The target was a response regulatory domain-containing protein from Mesonia, possibly one domain of a longer chain. The binder was a nanobody of 117 residues, numbered sequentially along the chain. Everything below, structures and outcomes alike, was computed; no binding was ever measured.

Target sequence: MENKIKIFLVDDQQIANFIMKKVISTLAIDCEVIAFDKPKEALSALSENKPHLIFLDLNMPLINGWQFLEYMQDDQETKVVILTSSIDPVDEKKSKEFPQVIHYETKPPSKEKIKAIISREIK

Starting binder sequence: EVQLVESGGGLVQPGGSLRLSCVGSGRERVFPIMGWYRQAPGQEPEFLARITVLGKAEYADSVKGRFTISRDLAKSTVYLQMDYLKPEDTAVYYCNAKESRDSPDAWGQGTQVTVSS

Here is the predicted structure of the unmutated complex.
Amino acid sequence: MENKIKIFLVDDQQIANFIMKKVISTLAIDCEVIAFDKPKEALSALSENKPHLIFLDLNMPLINGWQFLEYMQDDQETKVVILTSSIDPVDEKKSKEFPQVIHYETKPPSKEKIKAIISREIK
Amino acid sequence: EVQLVESGGGLVQPGGSLRLSCVGSGRERVFPIMGWYRQAPGQEPEFLARITVLGKAEYADSVKGRFTISRDLAKSTVYLQMDYLKPEDTAVYYCNAKESRDSPDAWGQGTQVTVSS
Repeated sequence: MENKIKIFLVDDQQIANFIMKKVISTLAIDCEVIAFDKPKEALSALSENKPHLIFLDLNMPLINGWQFLEYMQDDQETKVVILTSSIDPVDEKKSKEFPQVIHYETKPPSKEKIKAIISREIK
Repeated sequence: EVQLVESGGGLVQPGGSLRLSCVGSGRERVFPIMGWYRQAPGQEPEFLARITVLGKAEYADSVKGRFTISRDLAKSTVYLQMDYLKPEDTAVYYCNAKESRDSPDAWGQGTQVTVSS
């Protein structure tokens, strides 16, 4: 049985995606990681080839993270981790309205937290 | 403002096929739901198909198995593949889209499909 985790990183800032790729590469977990700096491209890829997990930024131009979650509601299997710079508790409360969201994390997330999240999805 | 432009209509023999296209304005935008309706002369508009962002489709019973809806998010385009066309499929075909659940539907101008020998 294949247990490789497929992960999308969706953040309009390329440097954020680069940092997350580097952190994930240090975890010694067999992952396929695809980064998208345009949310529309991630949605297109999601409709064709579902990941197990998405790390999703909220503050993106044109299609923000909340719109992204709305657009992916048909997908009940893919899990989402929100990564955000927001300290507004309203945003964390709003995230609970989306069943796909399994974690809400403030940037920058700790390596230990990322490892714990990904390790739970391997099982 | 939302603009939808249909194309691909025409005259076709019974048993033939056509593919309709509808291009939505605002390439940066994603419409959560896009779909197709038709109206024959003297008839009420009839729902045919709709499709979500991730490609989940719903069809009217009258066209299930013969019509296929699809979309291309990059091109802001929705398609209707129509196979095994019958004379009763003759109508003006309209694309529609919602920008949000609470928004009024946007409609195209329509494209004529005529199925005749």

In the starting model, the nanobody sat on a mixed patch of the target. Target residues L43, L46, I63, Y71 and M72 gave it a greasy, partly aromatic surface, K40 added a positive charge, and E70, D74, D75 and E97 made much of the rest acidic.

The binder met this patch mainly with CDR1 and CDR2. In CDR1, V30 lay against target K40, I63 and Y71, and its backbone hydrogen-bonded to Y71. Nearby, E28 touched L62, P32 touched Y71, and the backbone of R27 hydrogen-bonded to K40. In CDR2, L54 covered L46, S47, M72, D74 and D75, V53 rested on L43 and Y71, T52 hydrogen-bonded to D74, and K56 lay against D74 too. Two framework residues, L73 and S76, also reached K40. CDR3 contributed little. This design was the first running best.

## Trial 1: position 30

The mutation was V to I at position 30, in the middle of CDR1. Binding to the target under this change was predicted to be preserved, about level with the running best, which stayed as it was.

V30 had packed on target K40, I63 and Y71 and made a backbone hydrogen bond to Y71. I30 kept all three packing contacts and added L43, but the hydrogen bond was no longer seen. The slightly larger greasy side chain may have gained about as much as the lost bond cost.

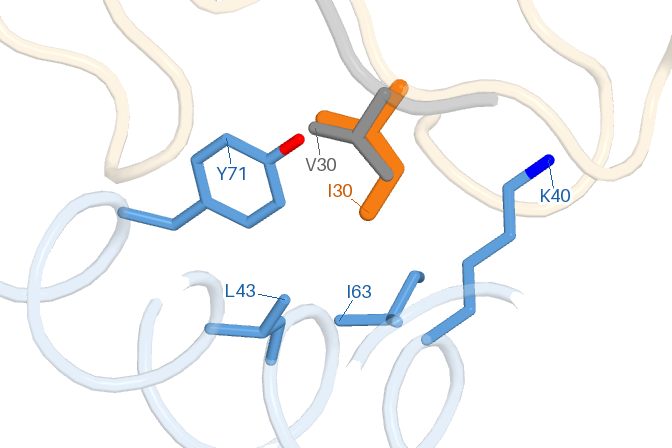
Close-up of V to I at position 30, with the old side chain in gray, the new one in orange and target residues K40, L43, I63 and Y71 in blue. In every panel, a dashed line is a polar contact in that particular model; the text counts only contacts that most of the models share.

## Trial 2: positions 29, 30, 54 and 101

Four mutations went in together: R to G at position 29 and V to I at position 30 in CDR1, L to M at position 54 in CDR2, and R to L at position 101 in CDR3. With them, the predicted association with the target seemed to deteriorate, and the running best was kept.

Before the change, R29 only grazed K40 and R101 only grazed Q73, while V30 and L54 held much of the greasy contact. The new model was too uncertain to give trustworthy contacts for any of the four. Since I30 alone had been neutral, the loss probably lay with the other three or with the combination, but nothing here separated them.

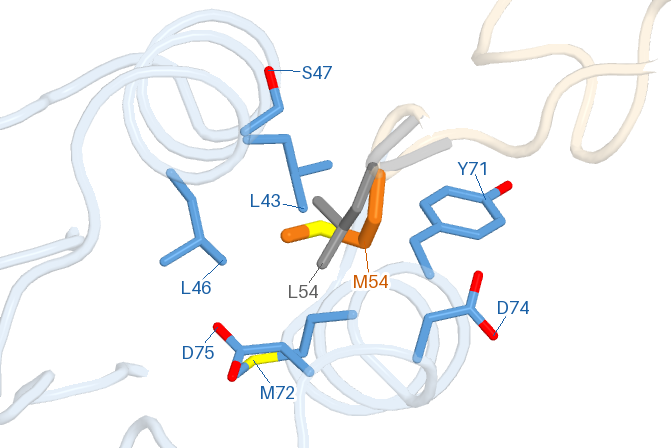
Close-up of L to M at position 54, with target residues L43, L46, S47, Y71, M72, D74 and D75.

## Trial 3: positions 28, 30, 52 and 54

This trial combined E to I at position 28 and V to A at position 30, both in CDR1, with T to V at position 52 and L to M at position 54, both in CDR2. Given these mutations, the binder would likely bind the target worse, so the running best did not change.

E28 had touched target L62, V30 had covered K40, I63 and Y71, T52 had hydrogen-bonded to D74, and L54 had spanned L46 to D75. No replacement could be placed reliably. One plausible contributor was V52, whose side chain cannot form a hydrogen bond as threonine's can, though three other changes came with it.

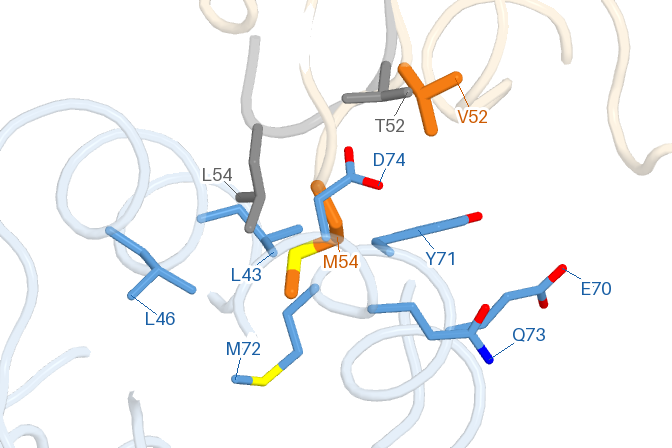
Close-up of L to M at position 54 and T to V at position 52, laid onto the earlier design's pose, with target residues L43, L46, E70, Y71, M72, Q73 and D74.

## Trial 4: positions 28 and 54

Two mutations were made: E to I at position 28 in CDR1 and L to R at position 54 in CDR2. Modelling suggested poorer binding to the target, and the running best carried on.

L54 had packed against greasy L46 and M72 as well as S47 and the acidic pair D74 and D75. An arginine might have been expected to suit those acids, yet the pair of changes lost ground and the new contacts could not be resolved. Perhaps a charged side chain was a poor match for the greasy part of that pocket, but I28 was changed at the same time.

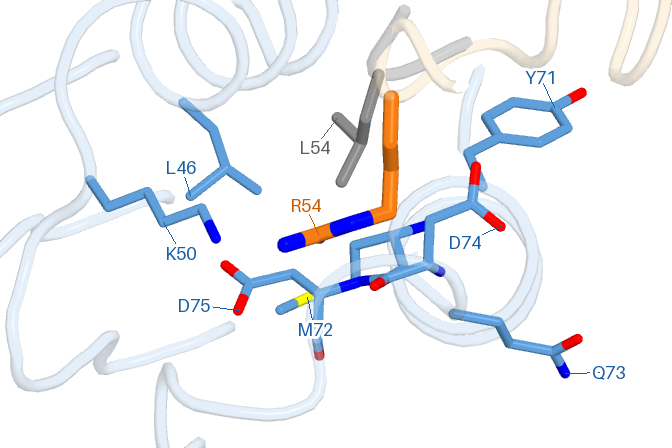
Close-up of L to R at position 54, laid onto the earlier design's pose, with target residues L46, K50, Y71, M72, Q73, D74 and D75.

## Trial 5: positions 28, 32, 53 and 101

The mutations were E to W at position 28 and P to L at position 32 in CDR1, V to A at position 53 in CDR2, and R to P at position 101 in CDR3. This variant was predicted to be a weaker binder than the running best, which was retained.

P32 and V53 had both rested on target Y71, V53 had also met L43, and E28 had touched L62. Where the new side chains went was unclear. Alanine at 53 offers less greasy surface than valine, which may have mattered, but the four changes cannot be told apart.

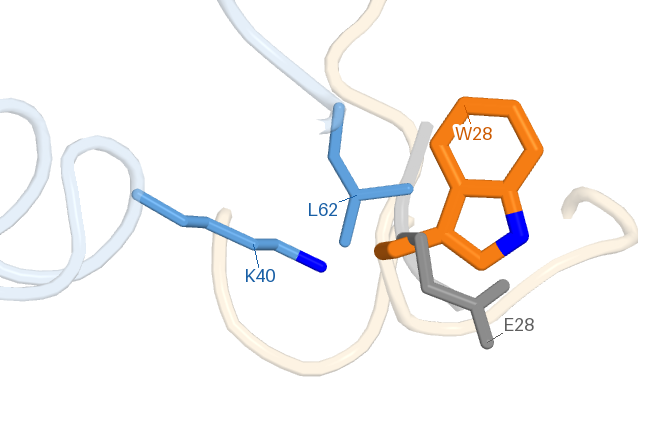
Close-up of E to W at position 28, with target residues K40 and L62.

## Trial 6: positions 28, 29, 32 and 100

Here the mutations were E to D at position 28, R to S at position 29 and P to A at position 32, all in CDR1, plus S to R at position 100 in CDR3. Binding to the target was predicted to be improved, and this variant became the running best.

D28 now packed on target I63 and Y71 and hydrogen-bonded to Y71, where E28 had touched L62. S29 grazed K40 much as R29 had, and A32 still met Y71. In CDR3, S100 had made no lasting contact, whereas R100 lay on Q67. The unchanged R101 now packed on Q73 and formed a salt bridge with D74. A firmer CDR3 contact, with positive charge facing an acidic surface, may explain the gain, though the four changes share the credit.

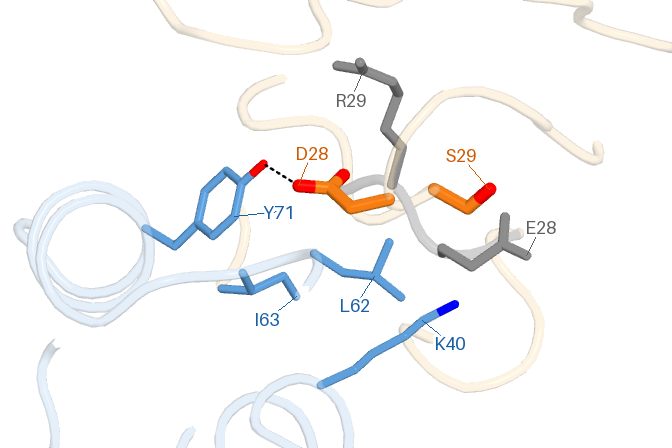
Close-up of E to D at position 28 and R to S at position 29, with target residues K40, L62, I63 and Y71.

## Trial 7: positions 28, 29, 30 and 56

Starting from the new running best, this trial made D to G at position 28, S to Y at position 29 and V to P at position 30 in CDR1, and K to I at position 56 in CDR2. The predicted association with the target seemed to deteriorate by a large margin, and the running best stood.

D28 had hydrogen-bonded to target Y71, V30 had covered K40, I63 and Y71, and K56 had lain against D74. None of the new contacts could be trusted. Glycine has no side chain with which to replace D28's contacts, one likely loss among several.

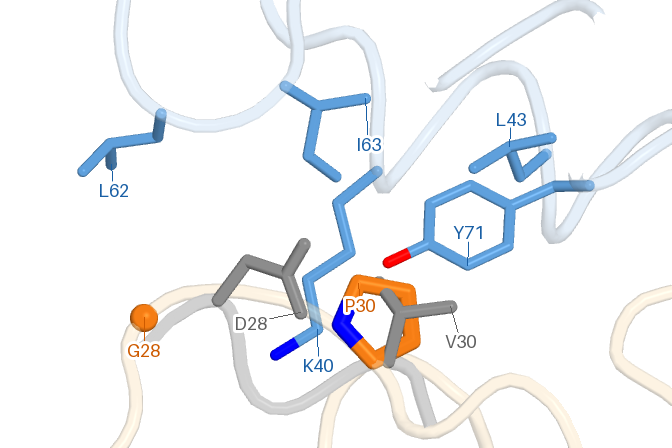
Close-up of V to P at position 30 and D to G at position 28, with target residues K40, L43, L62, I63 and Y71.

## Trial 8: positions 30 and 32

Two CDR1 mutations were tried: V to Y at position 30 and A to L at position 32. With them the binder would likely bind the target better, and this variant became the running best.

Y30 kept V30's contacts with target K40, I63 and Y71, added L43, and made a backbone hydrogen bond to Y71. L32 met E70 as well as Y71, where A32 had met Y71 alone. Elsewhere, R100 gained a salt bridge with E70, the backbones of D28 and R101 hydrogen-bonded to K40 and E70, and L54 and L73 gave up some contacts. The larger greasy and aromatic side chains probably covered this surface more fully, but the two changes were not tested apart.

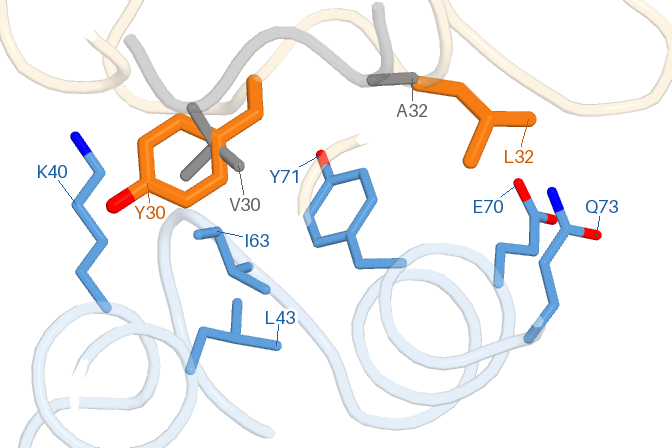
Close-up of V to Y at position 30 and A to L at position 32, with target residues K40, L43, I63, E70, Y71 and Q73.

## Trial 9: positions 32 and 100

The mutations were L to N at position 32 in CDR1 and R to D at position 100 in CDR3. Modelling suggested much poorer binding to the target, so the running best remained.

L32 had packed on target E70 and Y71, while R100 had lain on Q67 and paired with E70 in a salt bridge. The modelled interface was no longer dependable. An aspartate at 100 would bring negative charge towards acidic E70, a likely source of repulsion, although N32 also swapped a greasy side chain for a polar one.

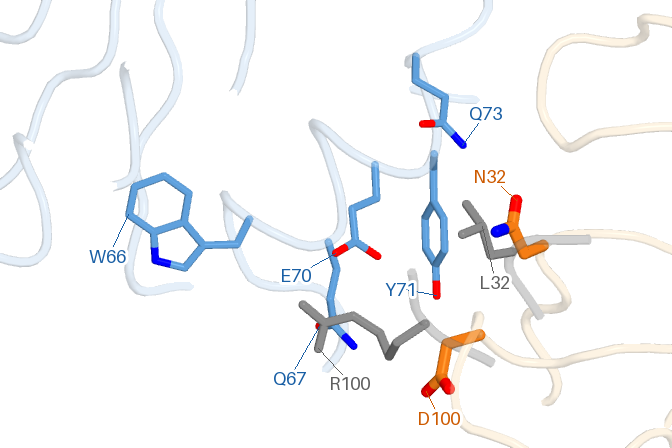
Close-up of L to N at position 32 and R to D at position 100, with target residues W66, Q67, E70, Y71 and Q73.

## Trial 10: positions 52, 53, 100 and 101

Four mutations were combined: T to Y at position 52 and V to Y at position 53 in CDR2, with R to Y at position 100 and R to K at position 101 in CDR3. This variant was predicted to be a far weaker binder than the running best, which was kept.

T52 had hydrogen-bonded to target D74, and V53 had packed on Y71. R100 had held E70, and R101 had formed a salt bridge with E97 along with a backbone hydrogen bond to E70. The replacements had no clear placement. Lysine kept the positive charge at 101, so loss of charge at 100 is the simpler suspect, with two bulky tyrosines in CDR2 as rivals.

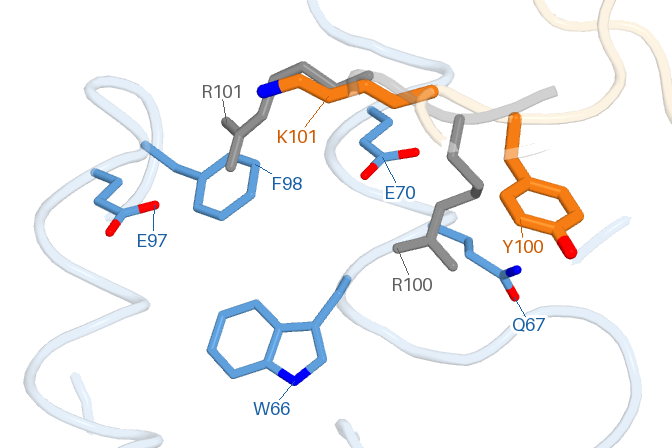
Close-up of R to K at position 101 and R to Y at position 100, with target residues W66, Q67, E70, E97 and F98.

## Trial 11: positions 100 and 101

Both mutations were in CDR3: R to M at position 100 and R to I at position 101. Binding to the target was predicted to be badly impaired, and the running best was unchanged.

The two arginines had formed salt bridges with target E70 and E97. Methionine and isoleucine are uncharged and could keep neither, which probably accounts for much of the drop, even though the new contacts themselves were uncertain.

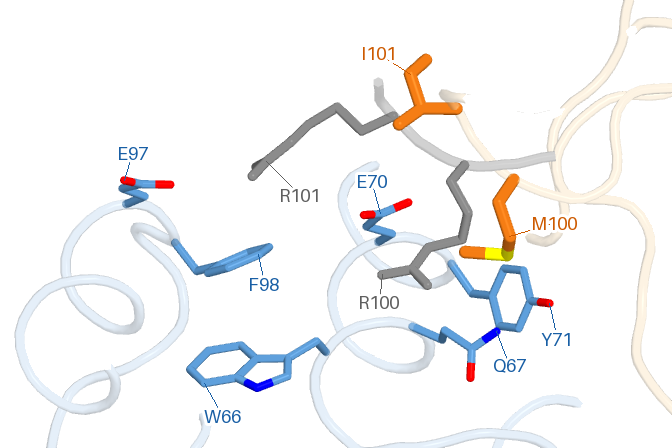
Close-up of R to M at position 100 and R to I at position 101, with target residues W66, Q67, E70, Y71, E97 and F98.

## Trial 12: positions 27, 32, 100 and 101

This trial made R to K at position 27 and L to I at position 32 in CDR1, and R to L at position 100 and R to F at position 101 in CDR3. The predicted association with the target seemed to deteriorate severely, and the running best held its place.

R27 had no steady target contact by this stage, and L32 had rested on E70 and Y71. Again both CDR3 salt bridges, to E70 and E97, were given up for uncharged side chains, the likeliest reason for the fall. The model did not settle how the new residues sat.

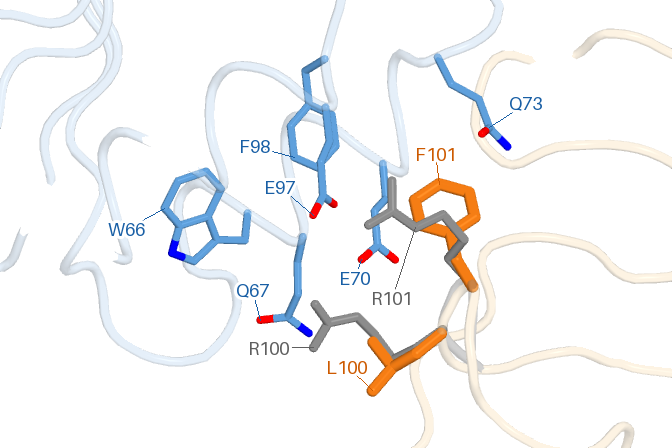
Close-up of R to F at position 101 and R to L at position 100, laid onto the earlier design's pose, with target residues W66, Q67, E70, Q73, E97 and F98.

## Trial 13: positions 29, 32, 56 and 101

The mutations were S to R at position 29 and L to V at position 32 in CDR1, K to I at position 56 in CDR2, and R to N at position 101 in CDR3. So altered, the binder would likely bind the target far worse, and the running best went forward.

R100 was untouched this time. K56 had lain against target D74 and R101 had paired with E97, so two positive charges near acidic residues were removed, which may have hurt. The contacts of the variant were not resolved, and the four effects stayed entangled.

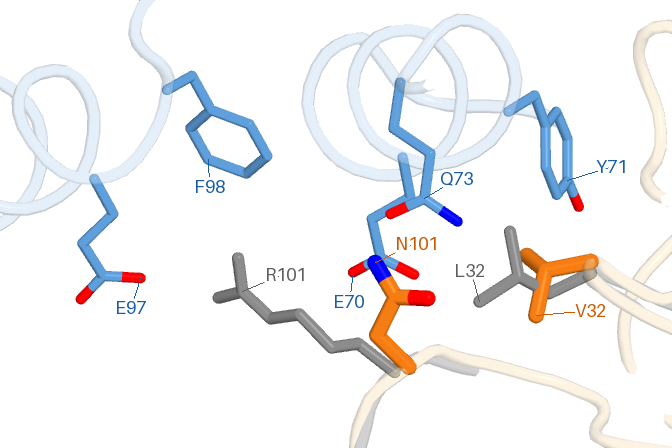
Close-up of R to N at position 101 and L to V at position 32, laid onto the earlier design's pose, with target residues E70, Y71, Q73, E97 and F98.

## Trial 14: positions 30 and 32

Two CDR1 mutations were made: Y to D at position 30 and L to Y at position 32. Modelling suggested much poorer binding to the target, leaving the running best in place.

Y30 had packed on target K40, L43, I63 and Y71. A small, charged aspartate could not cover that greasy surface as well, even with K40 close by, and this probably contributed. Y32's share was unknown, as neither residue was placed with confidence.

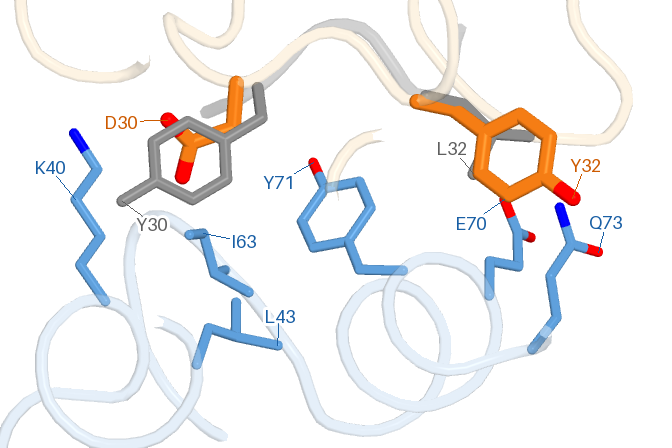
Close-up of Y to D at position 30 and L to Y at position 32, laid onto the earlier design's pose, with target residues K40, L43, I63, E70, Y71 and Q73.

## Trial 15: positions 32 and 100

The mutations were L to F at position 32 in CDR1 and R to D at position 100 in CDR3. The variant was predicted to be a far weaker binder than the running best, which was carried on.

As in trial 9, D100 replaced the arginine that had paired with target E70, this time beside a greasy residue at 32 instead of a polar one. Like charges at 100 and E70 again offer a plausible reason, but F32 was not tested alone and the new pose was unreliable.

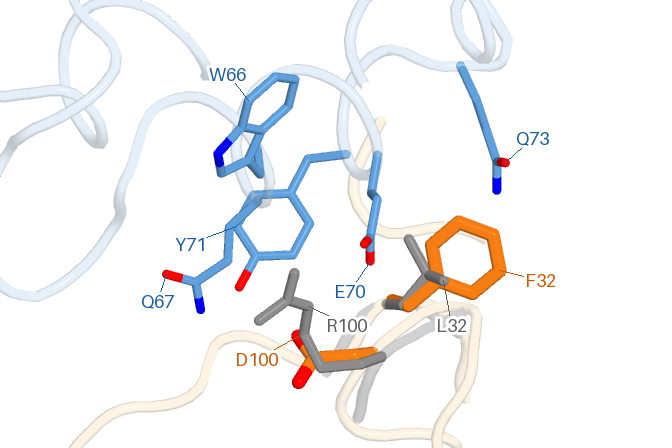
Close-up of L to F at position 32 and R to D at position 100, laid onto the earlier design's pose, with target residues W66, Q67, E70, Y71 and Q73.

## Trial 16: position 100

A single mutation was made, R to L at position 100 in CDR3. Binding to the target was predicted to be heavily impaired, and the running best stayed.

This trial isolated the position. L100 still packed on target Q67, just as R100 had, but the salt bridge with E70 was gone. The charge pairing therefore seems to have mattered more than the packing.

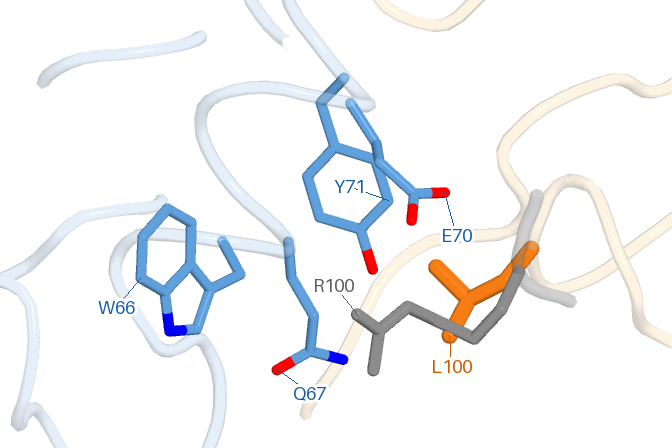
Close-up of R to L at position 100, with target residues W66, Q67, E70 and Y71.

## Trial 17: positions 29 and 54

The mutations were S to V at position 29 in CDR1 and L to P at position 54 in CDR2. With them, the predicted association with the target seemed to deteriorate sharply, and the running best was not replaced.

S29 had made only passing contact with the target, while L54 had packed on L46 and M72. Proline is smaller and more rigid than leucine and may have filled that greasy spot poorly. The variant's contacts were too uncertain to confirm it.

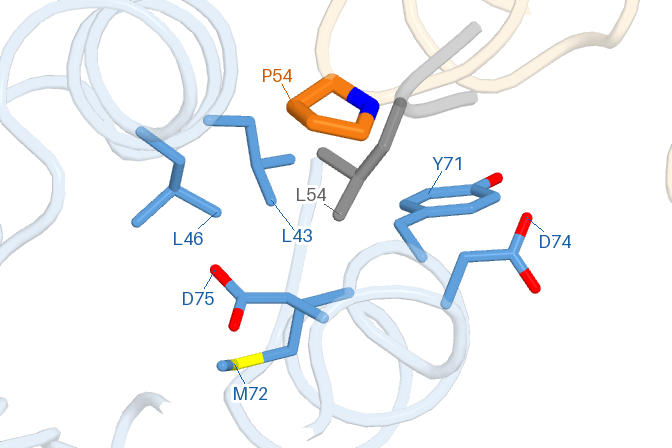
Close-up of L to P at position 54, with target residues L43, L46, Y71, M72, D74 and D75.

## Trial 18: positions 54 and 101

Two mutations were paired: L to V at position 54 in CDR2 and R to H at position 101 in CDR3. The binder would likely bind the target far worse with them, so the running best was kept.

V54 stayed greasy but was shorter than the leucine that had reached target L46 and M72. H101 replaced the arginine paired with E97, and histidine is often uncharged near neutral pH. Weaker charge pairing may have contributed, but the model gave no firm contacts and the two changes were not separated.

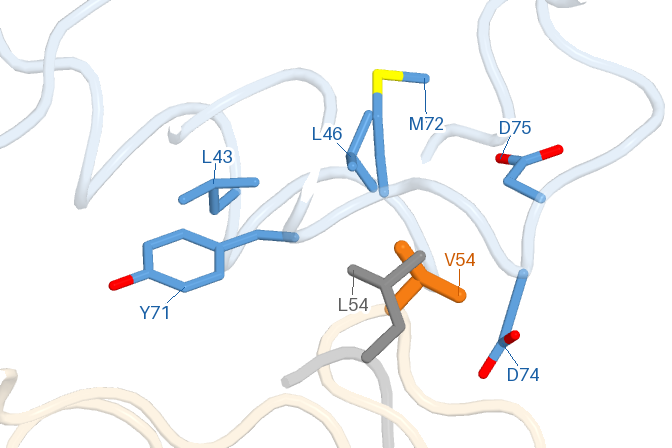
Close-up of L to V at position 54, with target residues L43, L46, Y71, M72, D74 and D75.

## Trial 19: position 26

The single mutation was G to Y at position 26, at the start of CDR1. Modelling suggested better binding to the target, and the variant became the running best.

Neither G26 nor Y26 made a steady contact with the target, so the contacts do not explain the gain. An indirect effect on the CDR1 loop is possible, but nothing here shows it.

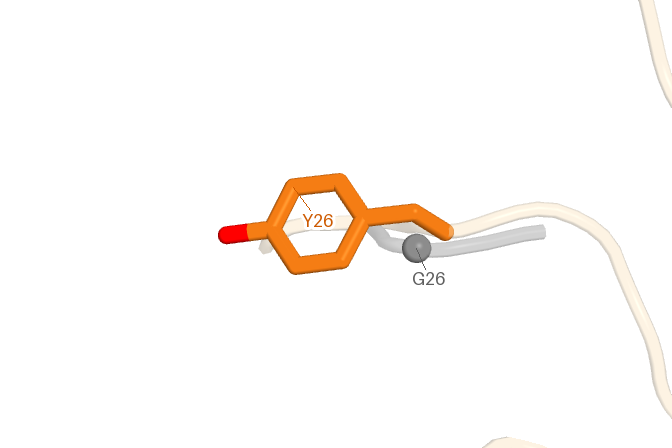
Close-up of G to Y at position 26, where no target residue is close enough to be drawn.

## The final design

The variant from trial 19 was the overall best, predicted to be far better than the starting design, with moderate confidence in its modelled interface.

Final binder sequence: EVQLVESGGGLVQPGGSLRLSCVGSYRDSYFLIMGWYRQAPGQEPEFLARITVLGKAEYADSVKGRFTISRDLAKSTVYLQMDYLKPEDTAVYYCNAKERRDSPDAWGQGTQVTVSS

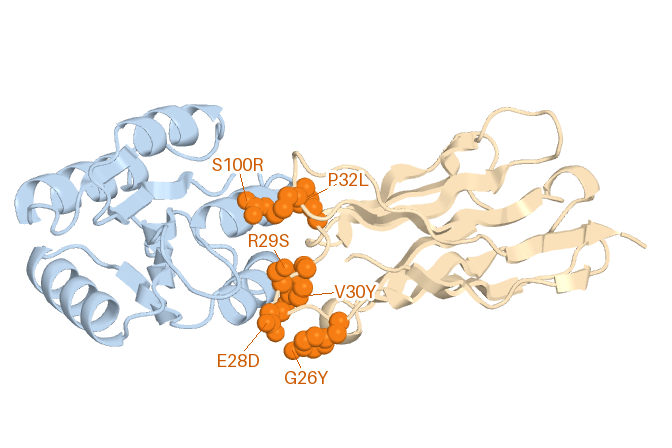
The whole final complex, with the target in pale blue, the binder in pale orange and the side chains that differ from the start as orange spheres.

## What this target wants from a binder

The predictions favored a binder that covers the greasy patch around target Y71 and places positive charge against the acidic residues beside it. The clearest lesson was at position 100, where arginine paired with E70. Leucine alone there was far worse despite keeping its contact with Q67, and variants with aspartate, tyrosine or methionine also fell. Lysine was not tried at 100.

Position 101 also appeared to want arginine, which paired with E97 in the final model. Every replacement was predicted to lose, even lysine, but always alongside other mutations, so the advice is to keep arginine rather than to assume that any positive charge will do.

Position 30 favored a broad side chain over K40, L43 and Y71. Valine and isoleucine were about equal, tyrosine came in with a gain, and alanine, proline and aspartate came in with losses. At 32, leucine suited the final design, resting on E70 and Y71, although it had also appeared in a losing combination earlier.

In CDR2, leucine at 54 is best kept for L46 and M72, since methionine, arginine, proline and valine all arrived in losing sets. Threonine at 52 and lysine at 56, both facing D74, and valine at 53, against Y71, are also sensible to retain, with the same doubt. Aspartate at 28 belonged to a winning set. Tyrosine at 26 helped by itself, for reasons the contacts leave open.

What the predictions most advise against is removing the arginine at 100, above all for an acidic residue facing E70.